Engineer: The target is large ribosomal subunit protein bL33m from Saccharomycetales, with this sequence: MVKVKSKNSVIKLLSTAASGYSRYISIKKGAPLVTQVRYDPVVKRHVLFKEAKKRKVAERKPLDFLRTAK

The starting antibody Fv, numbered sequentially along its heavy (H:) and light (L:) chains, is: VH: EVQLVESGGGLVQPDGSLRLSCAVSGYSLDDIGTDNWIRQAPGKGLEWVASVDHTEFESYNPSVKGRITISRDDSKNTFYLQMNSLRAEDTAVYYCAREVYTDEGKIMDVWGQGTLVTVSS VL: DIQLTQSPSSLSASVGDRVTITCRASQSLYDDGVSALNWYQQKPGKAPKLLIYAASNLQSGVPSRFSGSGSGTDFTLTISSLQPEDFATYYCQQYLVDRPTFGQGTKVEIK

A model of the two together, with the target as the first chain:
């Protein structure tokens, strides 16, 4: 069976409190780097979460394919 | 059917090295989840050793960090435990286990049969 | 590290008895309405088998005589009517943080 490749990836975000707590979120492949402020139940406060591993971020092209009148 | 099969255990001398393999079938290492090594010394409880998740993020028990490395080879659908500078306390049965993420938590739902590592004096 | 302490370390019971095993965590395992604790059964010479997840949810295929309760730091595994096949060692396990830890185990022997 041929697998249909998903447009989304599930990535890991680590608590910057270094508590070992992590979150998983779904993103579109190639999306910009994600940071979130979320509750960390180990340290019992809201902290910044950052991506656990570097990934290839989609290149933003300054020239979009503009729709042309036909 | 999901299966995990450990191999590579055996008798090794102190300060020696050994590489364990866990061949998986019925799922891909790229599937959302984490793949784990758990060990159990004779007559003792379970101890988590290391893991690698679908993003290739590696985690290690502090007691083994620096001596033990987890890795994976997607082309063989296999993940590994490289053990160096082995000590008597590393004698154990080593299990590999698949960890899946559910709506209500993370569970190690499928385990291999284990492979015995013996570090002789 | 999050330490898990089980009690008792071992017990002997008769077929039909109600068995209770406790697990205490060194810090709260509560996360957004769920306590991050699993229970496993291990028979001699075999790999562990999942029984209960998220403190109280019965895994598919596990007999209904097994149940889990508790939240935060104090958890209980109960076998309502012990059967001969329940002779095993039982472990609690936390997954609140990336480095999971297990309790030391509770061995259940059947007389």
């Amino acid at each position: 069976m041929v697998k249909v490749k998903s447009k989304n990836s599930v990535i890991k975000l680590l608590s910057t409190a270094a508590s070992g707590y992590s979150r998983y979120i779904s993103i579109k492949k190639g999306a910009p780097l994600v940071t979130q402020v979320r509750y960390d139940p180990v340290v019992k406060r809201h902290v910044l979460f950052k991506e656990a591993k570097k990934r290839k971020v989609a290149e933003r092209k300054p020239l979009d394919f503009l729709r042309t009148a036909k | 059917e999901v299966q995990l099969v450990e191999s590579g255990g055996g008798l090794v001398q102190p300060d020696g090295s050994l590489r364990l393999s866990c061949a998986v079938s019925g799922y891909s290492l790229d599937d959302i989840g984490t793949d784990n090594w758990i060990r159990q010394a004779p007559g003792k409880g379970l101890e988590w050793v290391a893991s690698v998740d679908h993003t290739e993020f590696e985690s290690y028990n502090p007691s083994v960090k620096g001596r033990i490395t987890i890795s994976r080879d997607d082309s063989k659908n296999t993940f590994y435990l490289q053990m160096n500078s082995l000590r008597a306390e590393d004698t154990a049965v080593y299990y590999c286990a698949r960890e899946v993420y559910t709506d209500e938590g993370k569970i190690m739902d499928v385990w291999g049969q284990g492979t015995l590592v013996t570090v002789s004096s | 590290d999050i330490q898990l302490t089980q009690s008792p370390s071992s017990l002997s019971a008769s077929v039909g008895d109600r068995v209770t095993i406790t697990c205490r965590a060194s810090q709260s395992l509560y996360d957004d309405g769920v306590s991050a604790l699993n229970w496993y059964q291990q028979k001699p010479g075999k790999a562990p088998k999942l029984l209960i997840y998220a403190a109280s949810n019965l895994q598919s295929g596990v007999p209904s005589r097994f149940s889990g309760s508790g939240s935060g730091t104090d958890f209980t595994l109960t076998i309502s009517s012990l059967q001969p096949e329940d002779f095993a060692t039982y472990y609690c396990q936390q997954y609140l943080v990336d480095r999971p830890t297990f309790g030391q185990g509770t061995k259940v022997e059947i007389k």

Analyst: All structures and outcomes here come from computation, with nothing measured by experiment.

Engineer: L:L96 in CDR-L3 rests against the target's Y21 and V42. What does L:L96E do?

Analyst: It is predicted to be severely damaging, and the mutant has no reliable binding pose. A charged carboxylate probably suits this hydrophobic patch much less well than leucine.

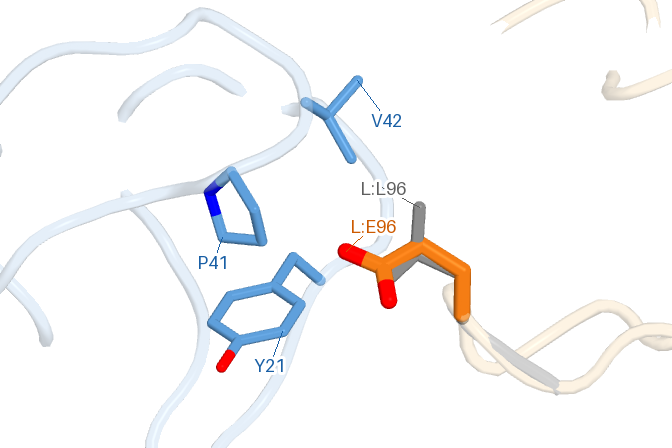
L:L96E near target Y21, P41 and V42, with the old side chain gray, the new one orange and target residues blue. Only one of the repeated predictions is pictured each time, with dashes for its possible hydrogen bonds; the text follows the consensus of the predictions, so the two can differ.

Engineer: H:D53 in CDR-H2 and L:D98 in CDR-L3 both form salt bridges with target K12. H:D53 also hydrogen bonds to Y24, and L:D98 to S22 and, backbone to backbone, G20. What about H:D53S with L:D98A?

Analyst: The pair comes out far behind in the prediction, with no dependable placement. Removing both acids likely leaves K12 without a counter-charge, though this mutant cannot apportion the loss.

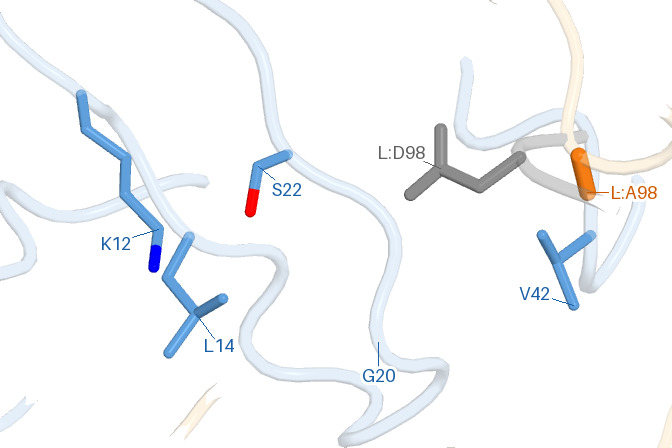
L:D98A with target K12, L14, G20, S22 and V42.

Engineer: H:I32 in CDR-H1 contacts target V10, and L:Q27 in CDR-L1 just grazes V42. How do H:I32Y and L:Q27M fare together?

Analyst: This is a better predicted binder and becomes the baseline. H:Y32 reaches both V10 and Y24, and L:M27 settles against V42, although L:L96 loses contact with Y21. Broader nonpolar contact plausibly explains the gain, but neither edit can be credited alone.

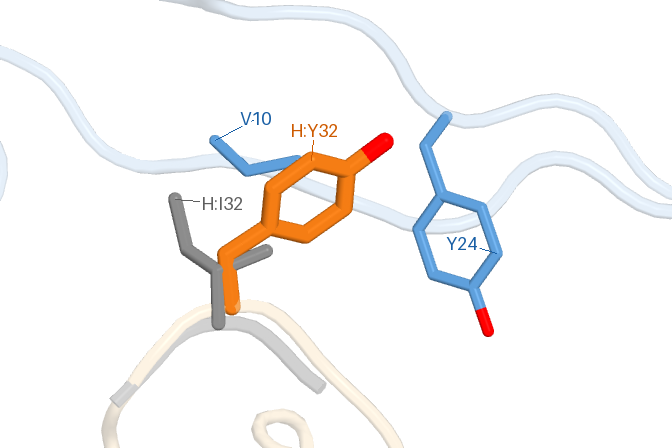
H:I32Y beside target V10 and Y24.

Engineer: H:F57 in CDR-H2 nestles among target K12, L14, A52 and K53, while L:M27 lies against V42. What happens with H:F57W and L:M27Y?

Analyst: The combination is predicted to be highly damaging, leaving the pose uncertain. Either larger ring might crowd its site. The baseline stays.

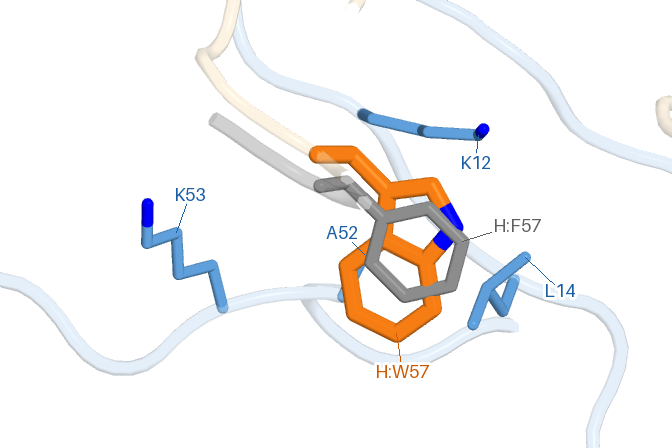
H:F57W among target K12, L14, A52 and K53.

Engineer: And H:D53G alone, at the aspartate that engages target K12 and Y24?

Analyst: That is a much poorer predicted binder, without a trustworthy pose. Glycine has no side chain for the salt bridge or hydrogen bond, and L:D98 apparently cannot compensate.

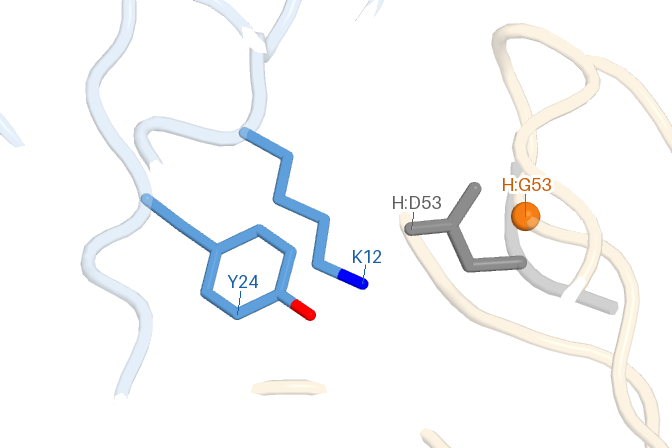
H:D53G with target K12 and Y24.

Engineer: H:K106 in CDR-H3 only brushes target S22 and Y24. What comes of H:K106S?

Analyst: It falls far behind in the prediction, with no clear docking arrangement. Such faint contacts don't explain the loss. The lysine may support the loop's shape, but that is conjecture.

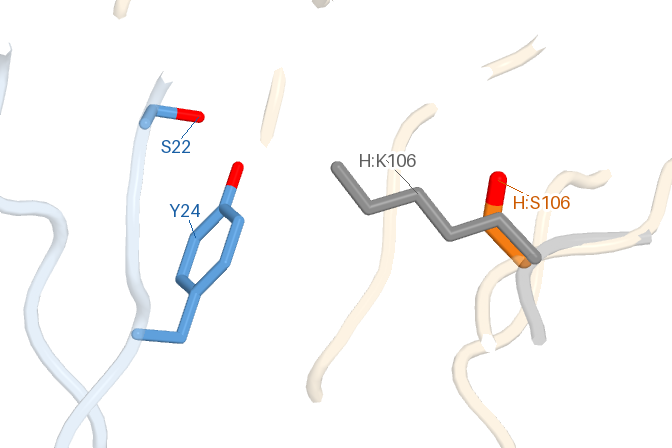
H:K106S near target S22 and Y24, overlaid on the baseline pose.

Engineer: How about L:D98S, where the aspartate pairs with target K12 and hydrogen bonds to G20 and S22?

Analyst: The edit is predicted to be very damaging, and the complex cannot be modelled reliably. Serine can still hydrogen bond, but it is shorter and neutral, which suggests the carboxylate matters here too.

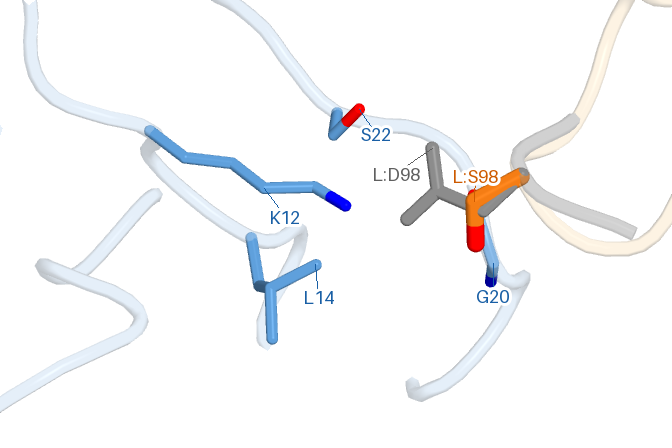
L:D98S with target K12, L14, G20 and S22.

Engineer: Take H:F57N with L:M27H. The phenylalanine contacts target K12, L14, A52 and K53, and the methionine V42.

Analyst: The predicted binder is far poorer, and its position unresolved. Both edits put polar groups where nonpolar ones fitted, so either or both could be responsible.

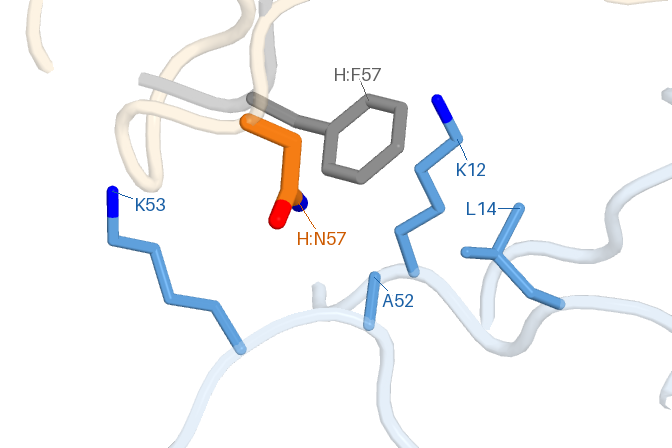
H:F57N among target K12, L14, A52 and K53.

Engineer: L:D32 in CDR-L1 makes no consistent contact with the target. Does L:D32E change anything?

Analyst: It is predicted to be advantageous and joins the baseline. The glutamate forms a salt bridge with target R23. Its extra methylene probably carries the same charge just far enough to meet the arginine.

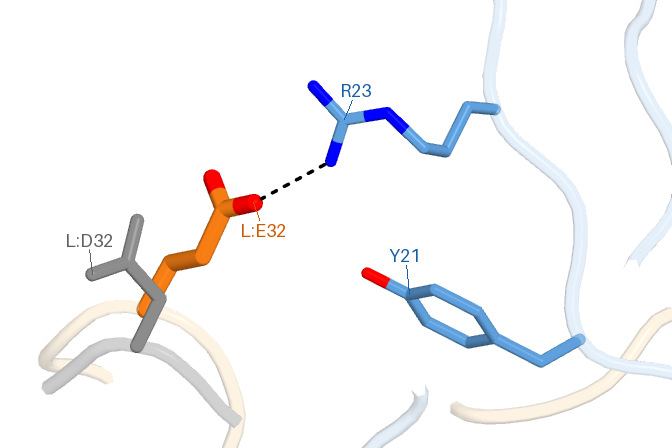
L:D32E near target Y21 and R23.

Engineer: What about H:F57P alone, replacing the ring that sits among target K12, L14, A52 and K53?

Analyst: It comes out a long way behind in the prediction, lacking a credible pose. Proline likely cannot cover the leucine, alanine and lysine stems as phenylalanine does, and it may also distort the backbone.

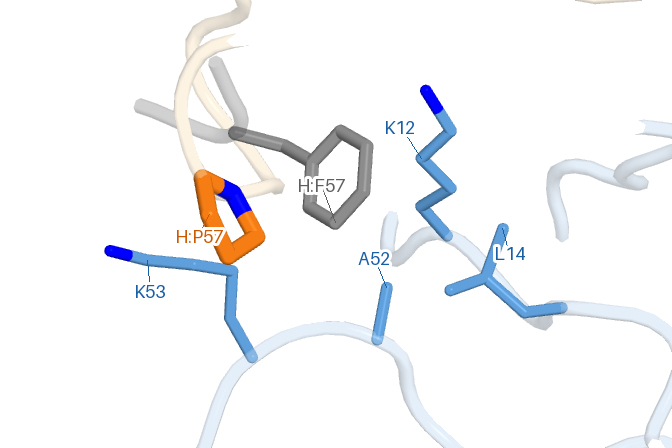
H:F57P with target K12, L14, A52 and K53, overlaid on the baseline pose.

Engineer: In the baseline, H:T55 in CDR-H2 lightly touches target V10, I11, K12 and K53. How does H:T55L do?

Analyst: It gives a poorer predicted binder. Leucine presses against I11 and K12, and its backbone hydrogen bonds to K53. However, neighboring H:H54 loses both its packing against V10 and its hydrogen bond to that residue's backbone. The added bulk seems to shift the loop, costing more than it gains.

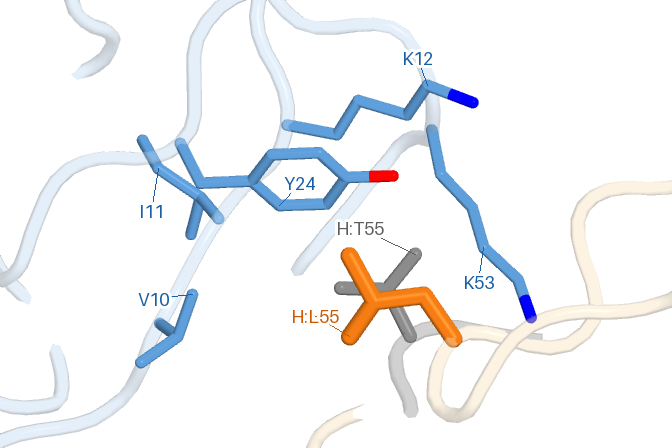
H:T55L with target V10, I11, K12, Y24 and K53.

Engineer: H:R98 in CDR-H3 has no stable contact with the target. What is the effect of H:R98Y?

Analyst: The prediction puts it far behind. Tyrosine makes no lasting contact either, while the hydrogen bond from H:H54 to the target's V10 backbone disappears. The effect looks indirect, perhaps because the arginine helps organize the binder's loops.

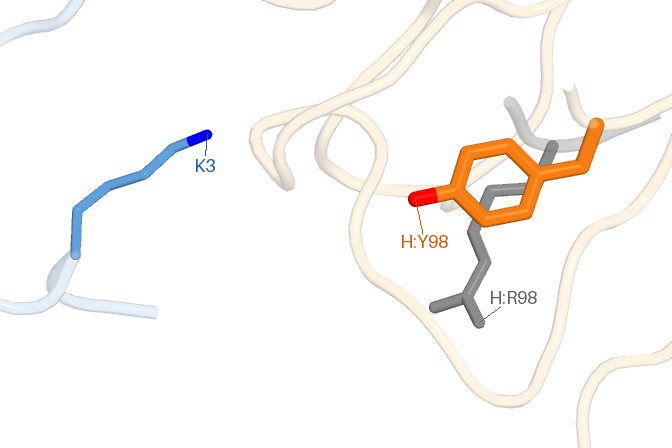
H:R98Y shown with target K3.

Engineer: H:Y101 in CDR-H3 lies against target Y24 and hydrogen bonds to it. What about H:Y101N?

Analyst: This mutant comes out ahead in the prediction and is the new baseline. Asparagine only skims Y24, while H:D53 gains close packing with that ring. The smaller residue may let Y24 settle toward CDR-H2, though the contacts only partly explain the gain.

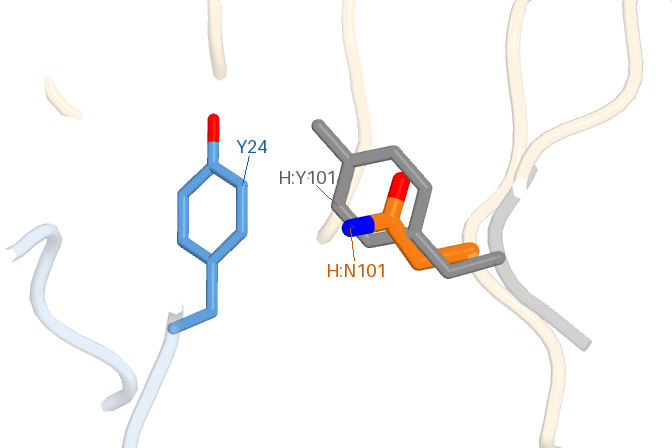
H:Y101N beside target Y24.

Engineer: L:D31 in CDR-L1 hydrogen bonds to target Y21 and contacts both Y21 and P41. Suppose L:D31L is paired with H:F57W, at the site lined by K12, L14, A52 and K53?

Analyst: Together they are predicted to be strongly damaging, with no settled pose. Leucine cannot supply that side-chain hydrogen bond, and tryptophan may be too large. Both mutants containing H:F57W carry another edit, so its own effect is unknown.

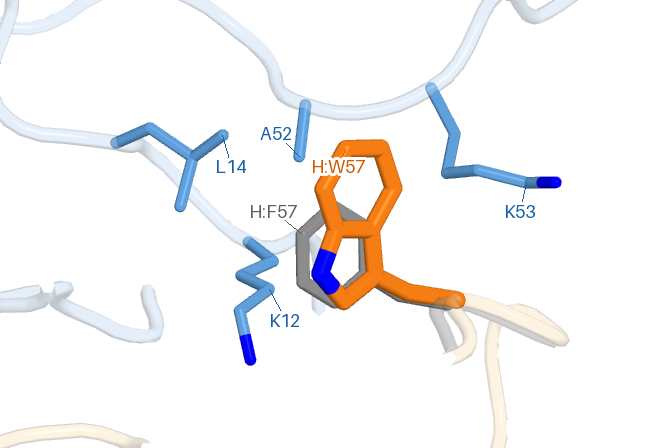
H:F57W with target K12, L14, A52 and K53, overlaid on the baseline pose.

Engineer: With H:N101 in place, H:T55 makes only glancing contact with target V10 and K53. How does H:T55L fare in this background?

Analyst: It is a much poorer predicted binder than the baseline. Leucine again meets I11 and K12, with a backbone hydrogen bond to K53. This time H:D53 loses its packing with Y24, and H:F57 its contact with K53. In both backgrounds, the extra bulk appears to unsettle neighbors in CDR-H2.

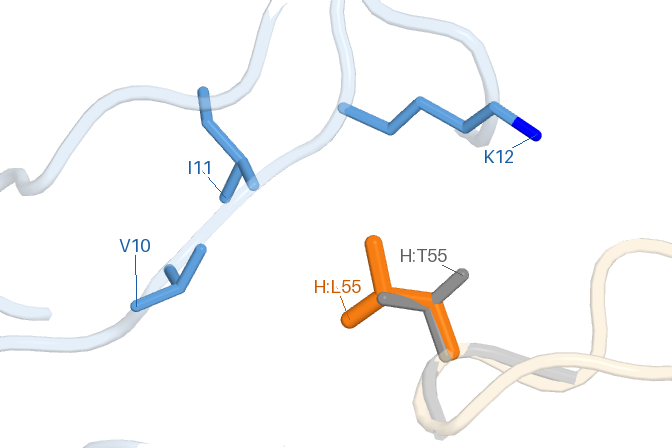
H:T55L with target V10, I11 and K12, the baseline binder overlaid on the mutant's pose.

Engineer: H:D53 now packs against target Y24, besides hydrogen bonding to it and pairing with K12. What does H:D53N do?

Analyst: It is predicted to be heavily damaging, and no convincing pose emerges. Asparagine keeps roughly the same size and can hydrogen bond, but lacks the charge. Together with the glycine result, that points to the salt bridge with K12 as the likely requirement.

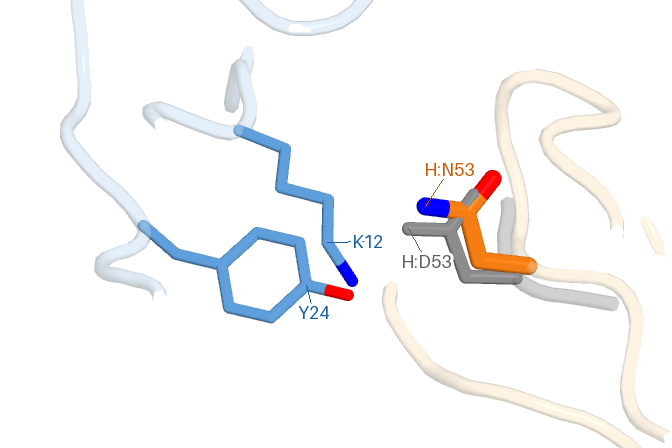
H:D53N with target K12 and Y24, overlaid on the baseline pose.

Engineer: Which design is best overall?

Analyst: The one carrying H:I32Y, H:Y101N, L:Q27M and L:D32E. It is a far better predicted binder than the start, though confidence in its modelled interface is only moderate. Its sequence is: VH: EVQLVESGGGLVQPDGSLRLSCAVSGYSLDDYGTDNWIRQAPGKGLEWVASVDHTEFESYNPSVKGRITISRDDSKNTFYLQMNSLRAEDTAVYYCAREVNTDEGKIMDVWGQGTLVTVSS VL: DIQLTQSPSSLSASVGDRVTITCRASMSLYDEGVSALNWYQQKPGKAPKLLIYAASNLQSGVPSRFSGSGSGTDFTLTISSLQPEDFATYYCQQYLVDRPTFGQGTKVEIK

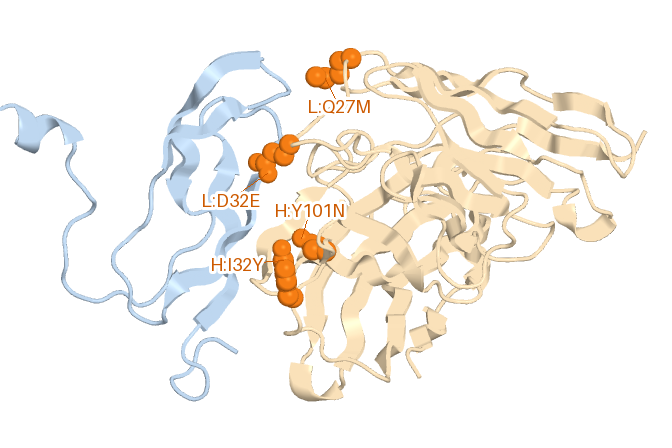
The whole final complex, with the target pale blue, the binder pale orange and side chains that differ from the start as orange spheres.

Engineer: So what does this target want from a binder?

Analyst: The predictions favor acids facing its basic strand residues: aspartates at H:53 and L:98 for K12, and the longer glutamate at L:32 for R23. They also favor well-fitted nonpolar contacts: H:F57 among K12, L14, A52 and K53, and L:L96 against Y21 and V42. H:Y32 against V10 and Y24 and L:M27 against V42 are favored as a pair, and asparagine is preferred to tyrosine at H:101. In the modelled interface, H:H54 also hydrogen bonds to the V10 backbone and L:D31 to Y21, while L:V97 rests against G20.

The predictions argue against neutralizing either partner of K12, putting an acid at L:96 or proline at H:57, and enlarging H:T55 to leucine. They also favor keeping H:R98 and H:K106, even though these make little or no contact with the target.